The target is UPF0102 protein DCS67_01635, from Eubacteriales Family XII. Incertae Sedis.

Target sequence: MGVNKRTVGLFYEKEAVQHLECLGYRLITQNYWTDSGEIDLVLIKDQTLYFVEVKYRSSDAFGSPRQAITYKKKINMKKSAMHYLKANHGDYQSFSISFMGITREANRLKFDFIENIFD

Starting design, a nanobody: QVQLQESGGGLVQAGGSLKLSCTASGLTSKNANLGWFRQIARKKREFVASINLLIGYTNYLDSVKGRFIISRDDAKNTLYLQMNSLKPEDTAVYYCAAIQTNLLPTKAERFEYWGQGTQVTVSS

Computed backbone of the complex, before any changes:
Amino acid sequence: MGVNKRTVGLFYEKEAVQHLECLGYRLITQNYWTDSGEIDLVLIKDQTLYFVEVKYRSSDAFGSPRQAITYKKKINMKKSAMHYLKANHGDYQSFSISFMGITREANRLKFDFIENIFD
Amino acid sequence: QVQLQESGGGLVQAGGSLKLSCTASGLTSKNANLGWFRQIARKKREFVASINLLIGYTNYLDSVKGRFIISRDDAKNTLYLQMNSLKPEDTAVYYCAAIQTNLLPTKAERFEYWGQGTQVTVSS
Repeated sequence: MGVNKRTVGLFYEKEAVQHLECLGYRLITQNYWTDSGEIDLVLIKDQTLYFVEVKYRSSDAFGSPRQAITYKKKINMKKSAMHYLKANHGDYQSFSISFMGITREANRLKFDFIENIFD
Repeated sequence: QVQLQESGGGLVQAGGSLKLSCTASGLTSKNANLGWFRQIARKKREFVASINLLIGYTNYLDSVKGRFIISRDDAKNTLYLQMNSLKPEDTAVYYCAAIQTNLLPTKAERFEYWGQGTQVTVSS
């Protein structure tokens, strides 16, 4: 049973939110659009904003998760985070640009969360 | 060891402009924040402006917004403060400061490293 890419992406974004909320993150907004690109998730935990890119891979047959974020995407995430911070003032003291990788192992989802992709 | 050295201070008439420079050496993190503080006689150091080195996010004291512009030149490891439309109340010793963390700080006690300061005097 195939589903279109948009529906699959929305499903995995929802799974990422649920996983992160169980870890104490609180969702601020989803799909924040800027002229420099879209931020999939914006969350807050302990006064830190997390700007998260969510990526799903169906299996390892076509490559590894090691290729999760391109140089161009990293640049666009920086610009989009800047845009968010300039437009939105709130109760935060720091930020992080993050990545959530989701893979399927058997009948389970595996979550790989990188809090700061520039460390 | 992080070292900061300011230059460019001096005497200027009200309405004039001045550009401060701060050379920074020893920074090891792209997640650093650089900033400018000023001290008017017998008062605590006041936040003026800051820039986050990772994303370029800038923050300004409300009273200097639109008059002061913080910027940097990565090739020269130099932070700048362009000060336009100067007023006598801008008279102060200006300090360059740094912290090597992804915080977005505006309070002096959050900054770890400091320059020696440069005097800016604005005559009426």

Every structure and every binding outcome described here is a computer prediction; none has been measured in a laboratory.

What happens when two small changes, K30S + T101S, are made together in the starting design? Lys30 sits in the binder's CDR1 and Thr101 in its CDR3, and neither has a lasting contact with the target. The result is a better predicted binder, and both edits are carried forward. Ser30 now hydrogen-bonds to the backbone of the target's Phe118 and to Asp119, while Ser101 still touches nothing. The new polar contacts at Ser30 may help, but the edits arrive together, so their effects can't be separated.

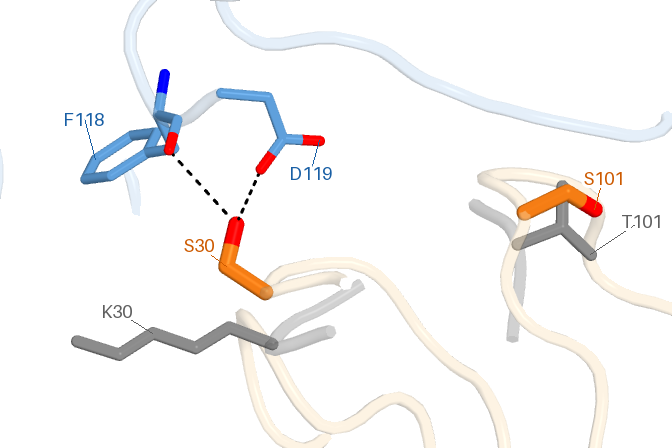
K30S + T101S, with the old side chains in gray, the new ones in orange and the target's Phe118 and Asp119 in blue. Dashes in these pictures mark polar contacts in a single prediction; the text counts only contacts that most of the models share.

Could a large aromatic side chain serve in the middle of CDR2? The edit is N52Y. In the running best, the binder's Asn52 rests against the target's Phe95. With tyrosine there, the design is a far poorer predicted binder, and the running best stands. The model no longer settles on one way of docking, so no new contacts can be read. Tyrosine is much bulkier than asparagine, and a likely reason is that this spot lacks room for it.

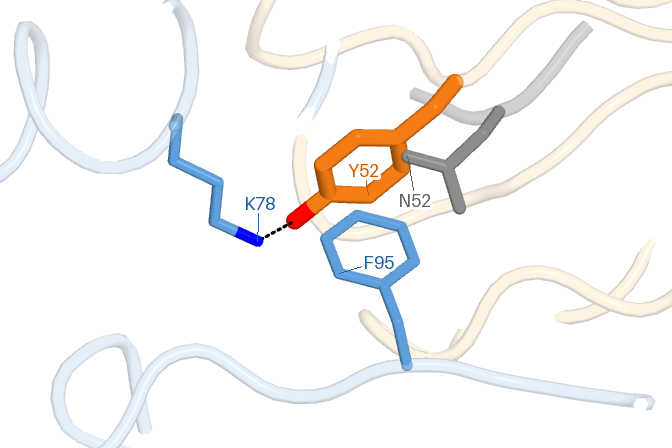
N52Y beside the target's Lys78 and Phe95.

Does it matter how a greasy side chain is branched? L54I tests this in CDR2, where the binder's Leu54 lies against the target's Lys78, Phe95 and Phe118. The isoleucine design turns out to be a far poorer predicted binder and is set aside. Its docking is uncertain, leaving no contacts to compare. Leucine and isoleucine are equally greasy and the same size, so the difference probably lies in side-chain shape.

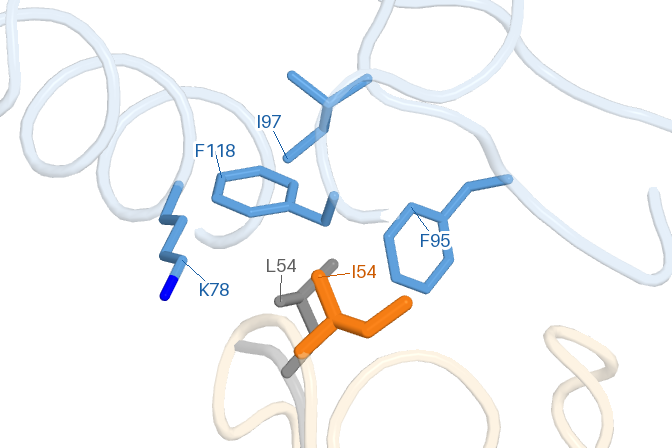
L54I with the target's Lys78, Phe95, Ile97 and Phe118.

What if the tyrosine near the end of CDR2 becomes a small polar residue? The edit is Y57N. The binder's Tyr57 covers the target's Met82, Leu85 and Lys86. Replacing it gives a far poorer predicted binder, so Tyr57 stays. Again the predicted docking is too unsure to show what Asn57 does. Asparagine has no aromatic ring and much less surface to lay over Met82 and Leu85, which is the probable cost.

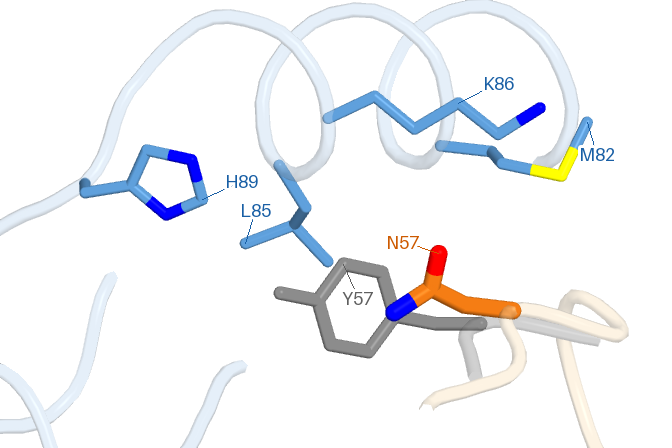
Y57N with the target's Met82, Leu85, Lys86 and His89.

Can CDR2 take a much larger ring while CDR3 gains a negative charge? This design carries L54W + N102D. Leu54 packs against the target's Lys78, Phe95 and Phe118; Asn102 leans on Ser94, and its side chain hydrogen-bonds to the backbone of Phe95. Together the edits make a far poorer predicted binder, and neither is kept. No dependable arrangement emerges at either position. Tryptophan's bulk or aspartate's charge could be at fault, but this design can't say which.

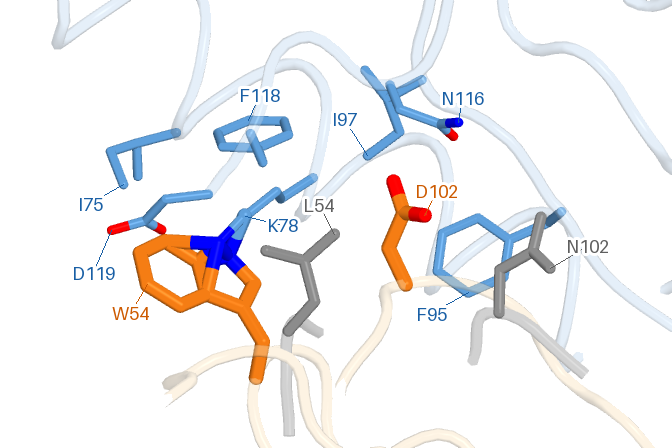
L54W + N102D with nearby target residues, including Lys78, Phe95, Phe118 and Asp119.

Would phenylalanine do at position 54 if position 57 is trimmed to serine? The edits are L54F + Y57S, and they replace Leu54, on the target's Lys78, Phe95 and Phe118, and Tyr57, on Met82, Leu85 and Lys86. The pair yields a far poorer predicted binder, leaving the running best unchanged. The model finds no trustworthy pose. Serine is too small to replace tyrosine's broad contact, though the share owed to phenylalanine remains unknown.

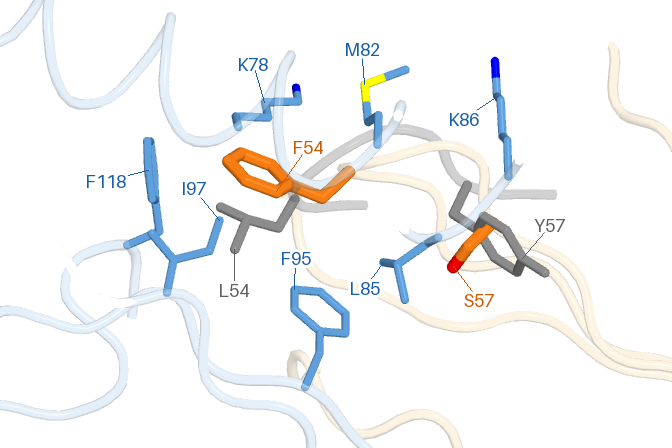
L54F + Y57S with target residues including Lys78, Met82, Leu85, Phe95 and Phe118.

Can an edit matter where the binder doesn't touch the target? P105S swaps a CDR3 proline that has no steady contact. This design is a better predicted binder, and Ser105 joins the running best. The serine makes no steady contact either, so the interface doesn't explain the gain. Proline restricts the backbone more than serine does, so a change in the loop's freedom is one possibility.

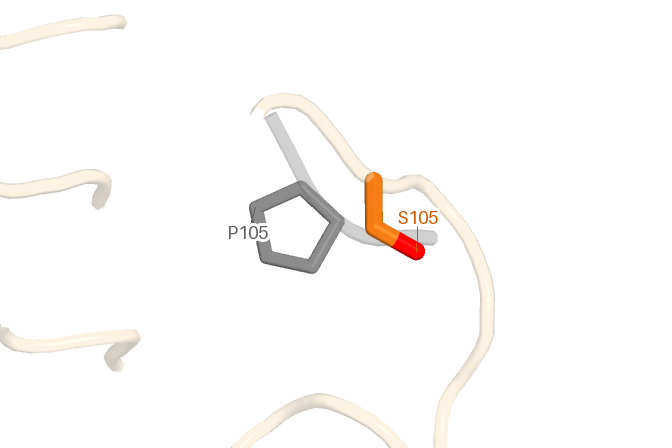
P105S, with no target residue close enough to be drawn.

How exacting is the next CDR3 position back, 104? The edit is L104I. The binder's Leu104 packs against the target's Phe95, and its backbone pairs by hydrogen bond with the backbone of Gln93. Isoleucine gives a poorer predicted binder, though not drastically so, and leucine is retained. Ile104 keeps both the packing and the backbone pairing, so the listed contacts don't account for the drop.

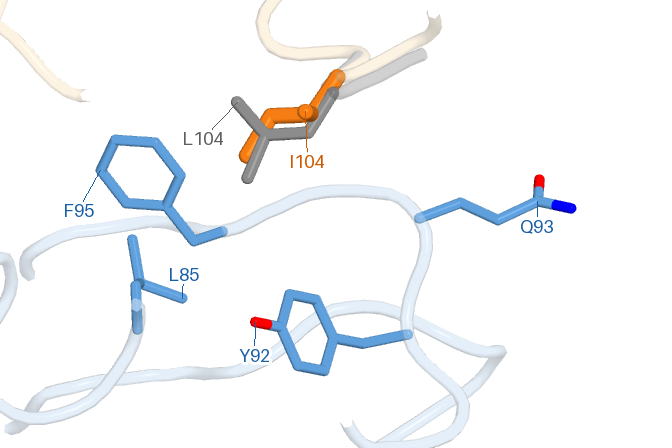
L104I with the target's Leu85, Tyr92, Gln93 and Phe95.

Does Asn102 need its polar group? N102V takes it away. In the running best this CDR3 asparagine packs on the target's Ser94 and hydrogen-bonds through its side chain to the backbone of Phe95. The valine design is a far poorer predicted binder and goes no further. Val102 still rests on Ser94, but the hydrogen bond is gone. Valine's side chain can't form one, which is the likeliest reason for the loss.

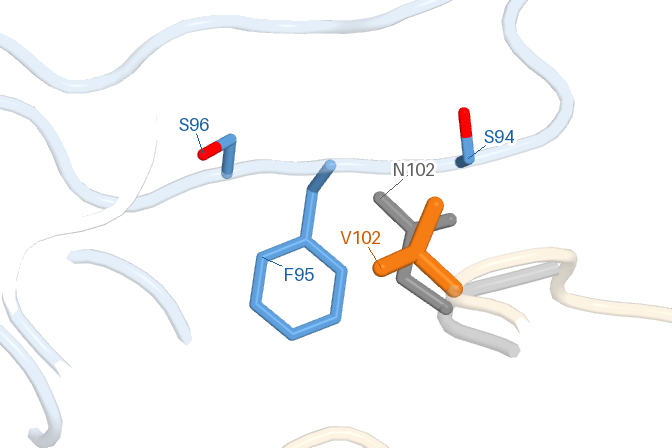
N102V with the target's Ser94, Phe95 and Ser96.

What follows if two greasy residues on different loops turn polar at once? The edits are I55N + L103S. Ile55, in CDR2, packs against the target's Lys78, Met82 and Phe95; Leu103, in CDR3, packs against Gln93. The double change produces a far poorer predicted binder, and both original residues remain. No reliable pose is found. Polar Asn55 seems a poor match for Met82 and Phe95, but the two edits can't be judged separately here.

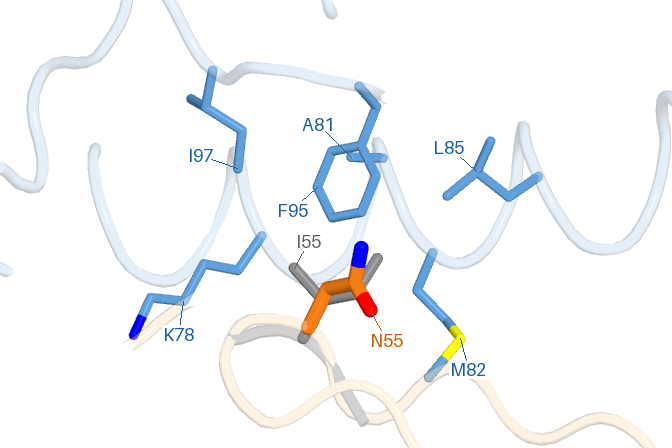
I55N, laid onto the earlier design's pose, with target residues including Lys78, Met82 and Phe95.

Might an aromatic ring suit position 104? L104Y puts one where Leu104 packs on the target's Phe95 and pairs, backbone to backbone, with Gln93. The tyrosine makes a far poorer predicted binder, so leucine holds its place. The modelled docking becomes too uncertain to show whether either contact survives. Tyrosine is larger and more polar than leucine, and may not fit the space leucine fills.

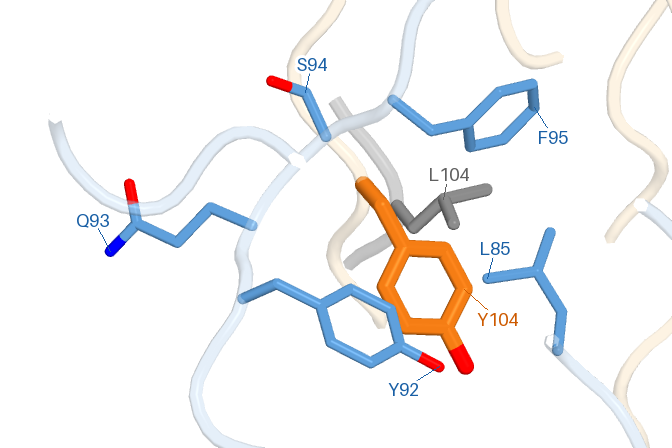
L104Y with the target's Leu85, Tyr92, Gln93, Ser94 and Phe95.

Is a flexible, unbranched greasy side chain good enough at position 54? The edit is L54M. Leu54 now lies against four target residues: Lys78, Phe95, Ile97 and Phe118. With methionine the design is a far poorer predicted binder and is dropped. Met54 keeps only the contact with Phe118. Though also greasy, it has a different shape, and seems not to fill the same pocket of contacts.

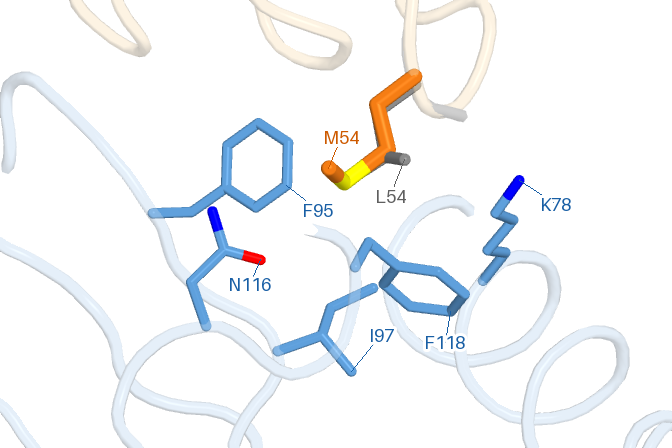
L54M with the target's Lys78, Phe95, Ile97, Asn116 and Phe118.

Would bigger rings at two CDR2 positions grip more of the target? The edits are I55Y + Y57W. Ile55 packs on the target's Lys78, Met82 and Phe95, while Tyr57 covers Met82, Leu85 and Lys86. The enlarged pair is a far poorer predicted binder, and the running best keeps both old residues. No firm pose remains to inspect. Crowding is a reasonable guess, since both side chains grow, but either could be responsible.

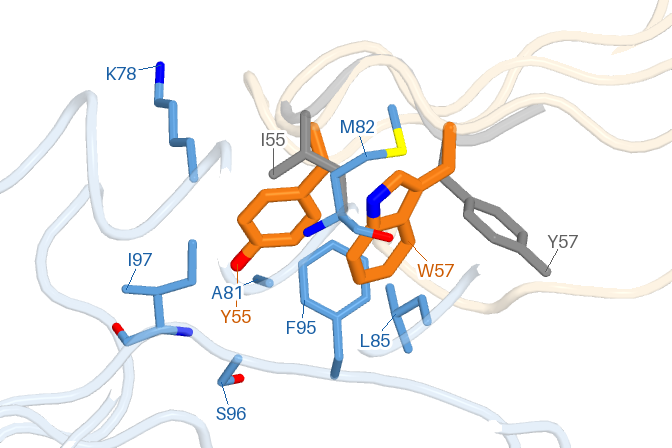
I55Y + Y57W, laid onto the earlier design's pose, with target residues including Lys78, Met82, Leu85 and Phe95.

Can a tryptophan at position 56 make up for a smaller neighbor? This design joins G56W + Y57V. Gly56 only grazes the target's Met82, whereas Tyr57 packs on Met82, Leu85 and Lys86. The combination is a poorer predicted binder, so it isn't adopted. Trp56 makes no more of Met82 than glycine did, and Val57 touches that residue only lightly. Valine's smaller surface probably contributes, though the pairing leaves its share unproven.

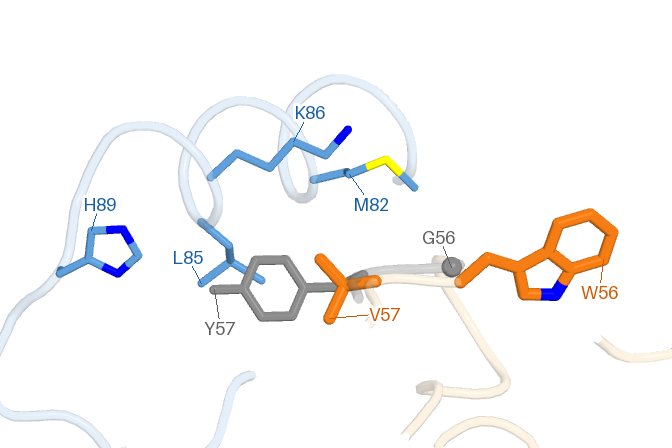
G56W + Y57V with the target's Met82, Leu85, Lys86 and His89.

What does a small side chain with a hydroxyl do at position 103? The edit is L103T, in CDR3, where Leu103 packs on the target's Gln93. The outcome is a far better predicted binder, and Thr103 is carried forward. Its side chain hydrogen-bonds to the backbone of Gln93. Elsewhere, Asn31 gains hydrogen bonds to Asn116 and the backbone of Phe118 but gives up its contacts with Phe95; Asn102 gains a backbone-to-backbone bond with Phe95; and Ser30 loses its bond to Asp119. Threonine's polar group likely suits the exposed backbone there better than leucine, though the wider shifts may matter too.

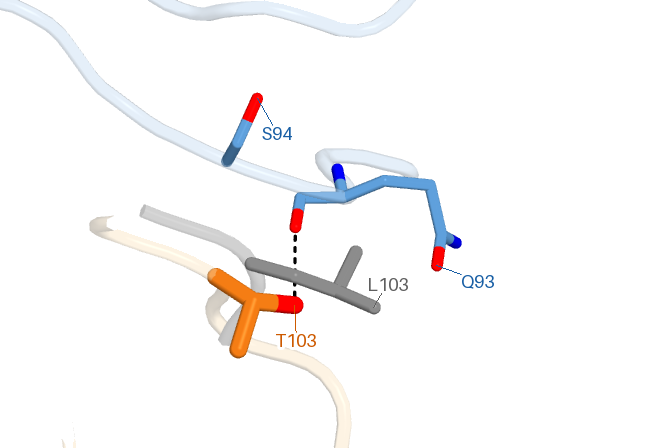
L103T with the target's Gln93 and Ser94.

Can a longer polar side chain stand in for Tyr57? Y57Q tries it against the tyrosine's packing on the target's Met82, Leu85 and Lys86. Glutamine gives a far poorer predicted binder, and tyrosine stays. Gln57 reaches the same three residues only weakly, and Asn31 loses its hydrogen bonds to Asn116 and the backbone of Phe118. The missing aromatic surface is the likely cause.

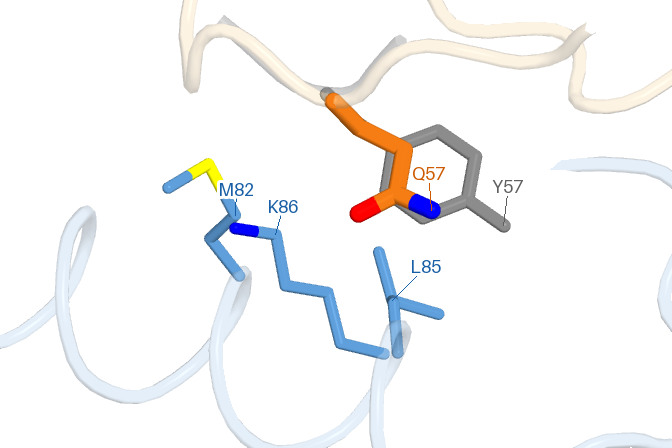
Y57Q with the target's Met82, Leu85 and Lys86.

Which design comes out best overall? It is the one carrying K30S, T101S, P105S and L103T, a far better predicted binder than the starting design.

Best design: QVQLQESGGGLVQAGGSLKLSCTASGLTSSNANLGWFRQIARKKREFVASINLLIGYTNYLDSVKGRFIISRDDAKNTLYLQMNSLKPEDTAVYYCAAIQSNTLSTKAERFEYWGQGTQVTVSS

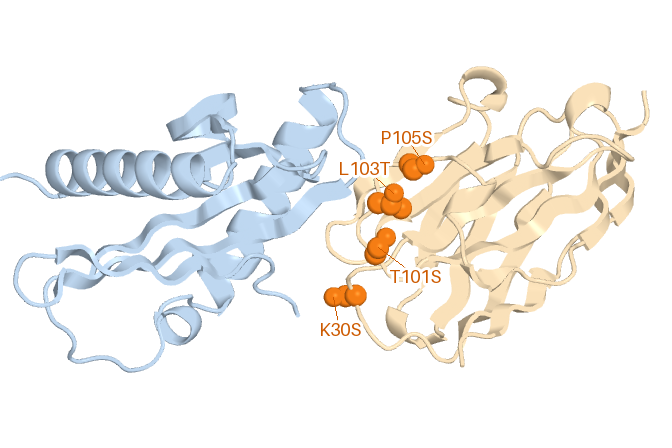
The whole final complex, target in pale blue and binder in pale orange, with the side chains that differ from the start as orange spheres.

What, then, does this target want from a binder? The predictions favor a greasy CDR2 surface set against the target's Lys78, Met82, Leu85, Phe95 and Phe118. Position 54 wants leucine itself: isoleucine and methionine each fail alone, and tryptophan and phenylalanine fail in company. Position 57 wants tyrosine's broad ring; asparagine and glutamine fail alone, and no pairing that replaces it succeeds. Ile55 is worth keeping, although it is tested only alongside other edits. Asn52 shouldn't become tyrosine.

In CDR3, position 102 favors asparagine, which can hydrogen-bond where valine can't; aspartate is tested only beside another edit. Position 103 favors threonine, with its bond to the backbone of Gln93, while serine there remains unjudged on its own. Position 104 favors leucine over isoleucine and, more strongly, over tyrosine. In CDR1, Asn31 is never edited, but its hydrogen bonds to Asn116, Asp119 and the backbone of Phe118 make it one to preserve.

Gains can also come from residues with little or no lasting contact, such as Ser105, and Ser30's early bonds don't persist in the final design, so their worth is uncertain. What to avoid is clearer: extra bulk at positions 52 and 104, polar replacements for Tyr57, and the assumption that one greasy side chain can stand in for another.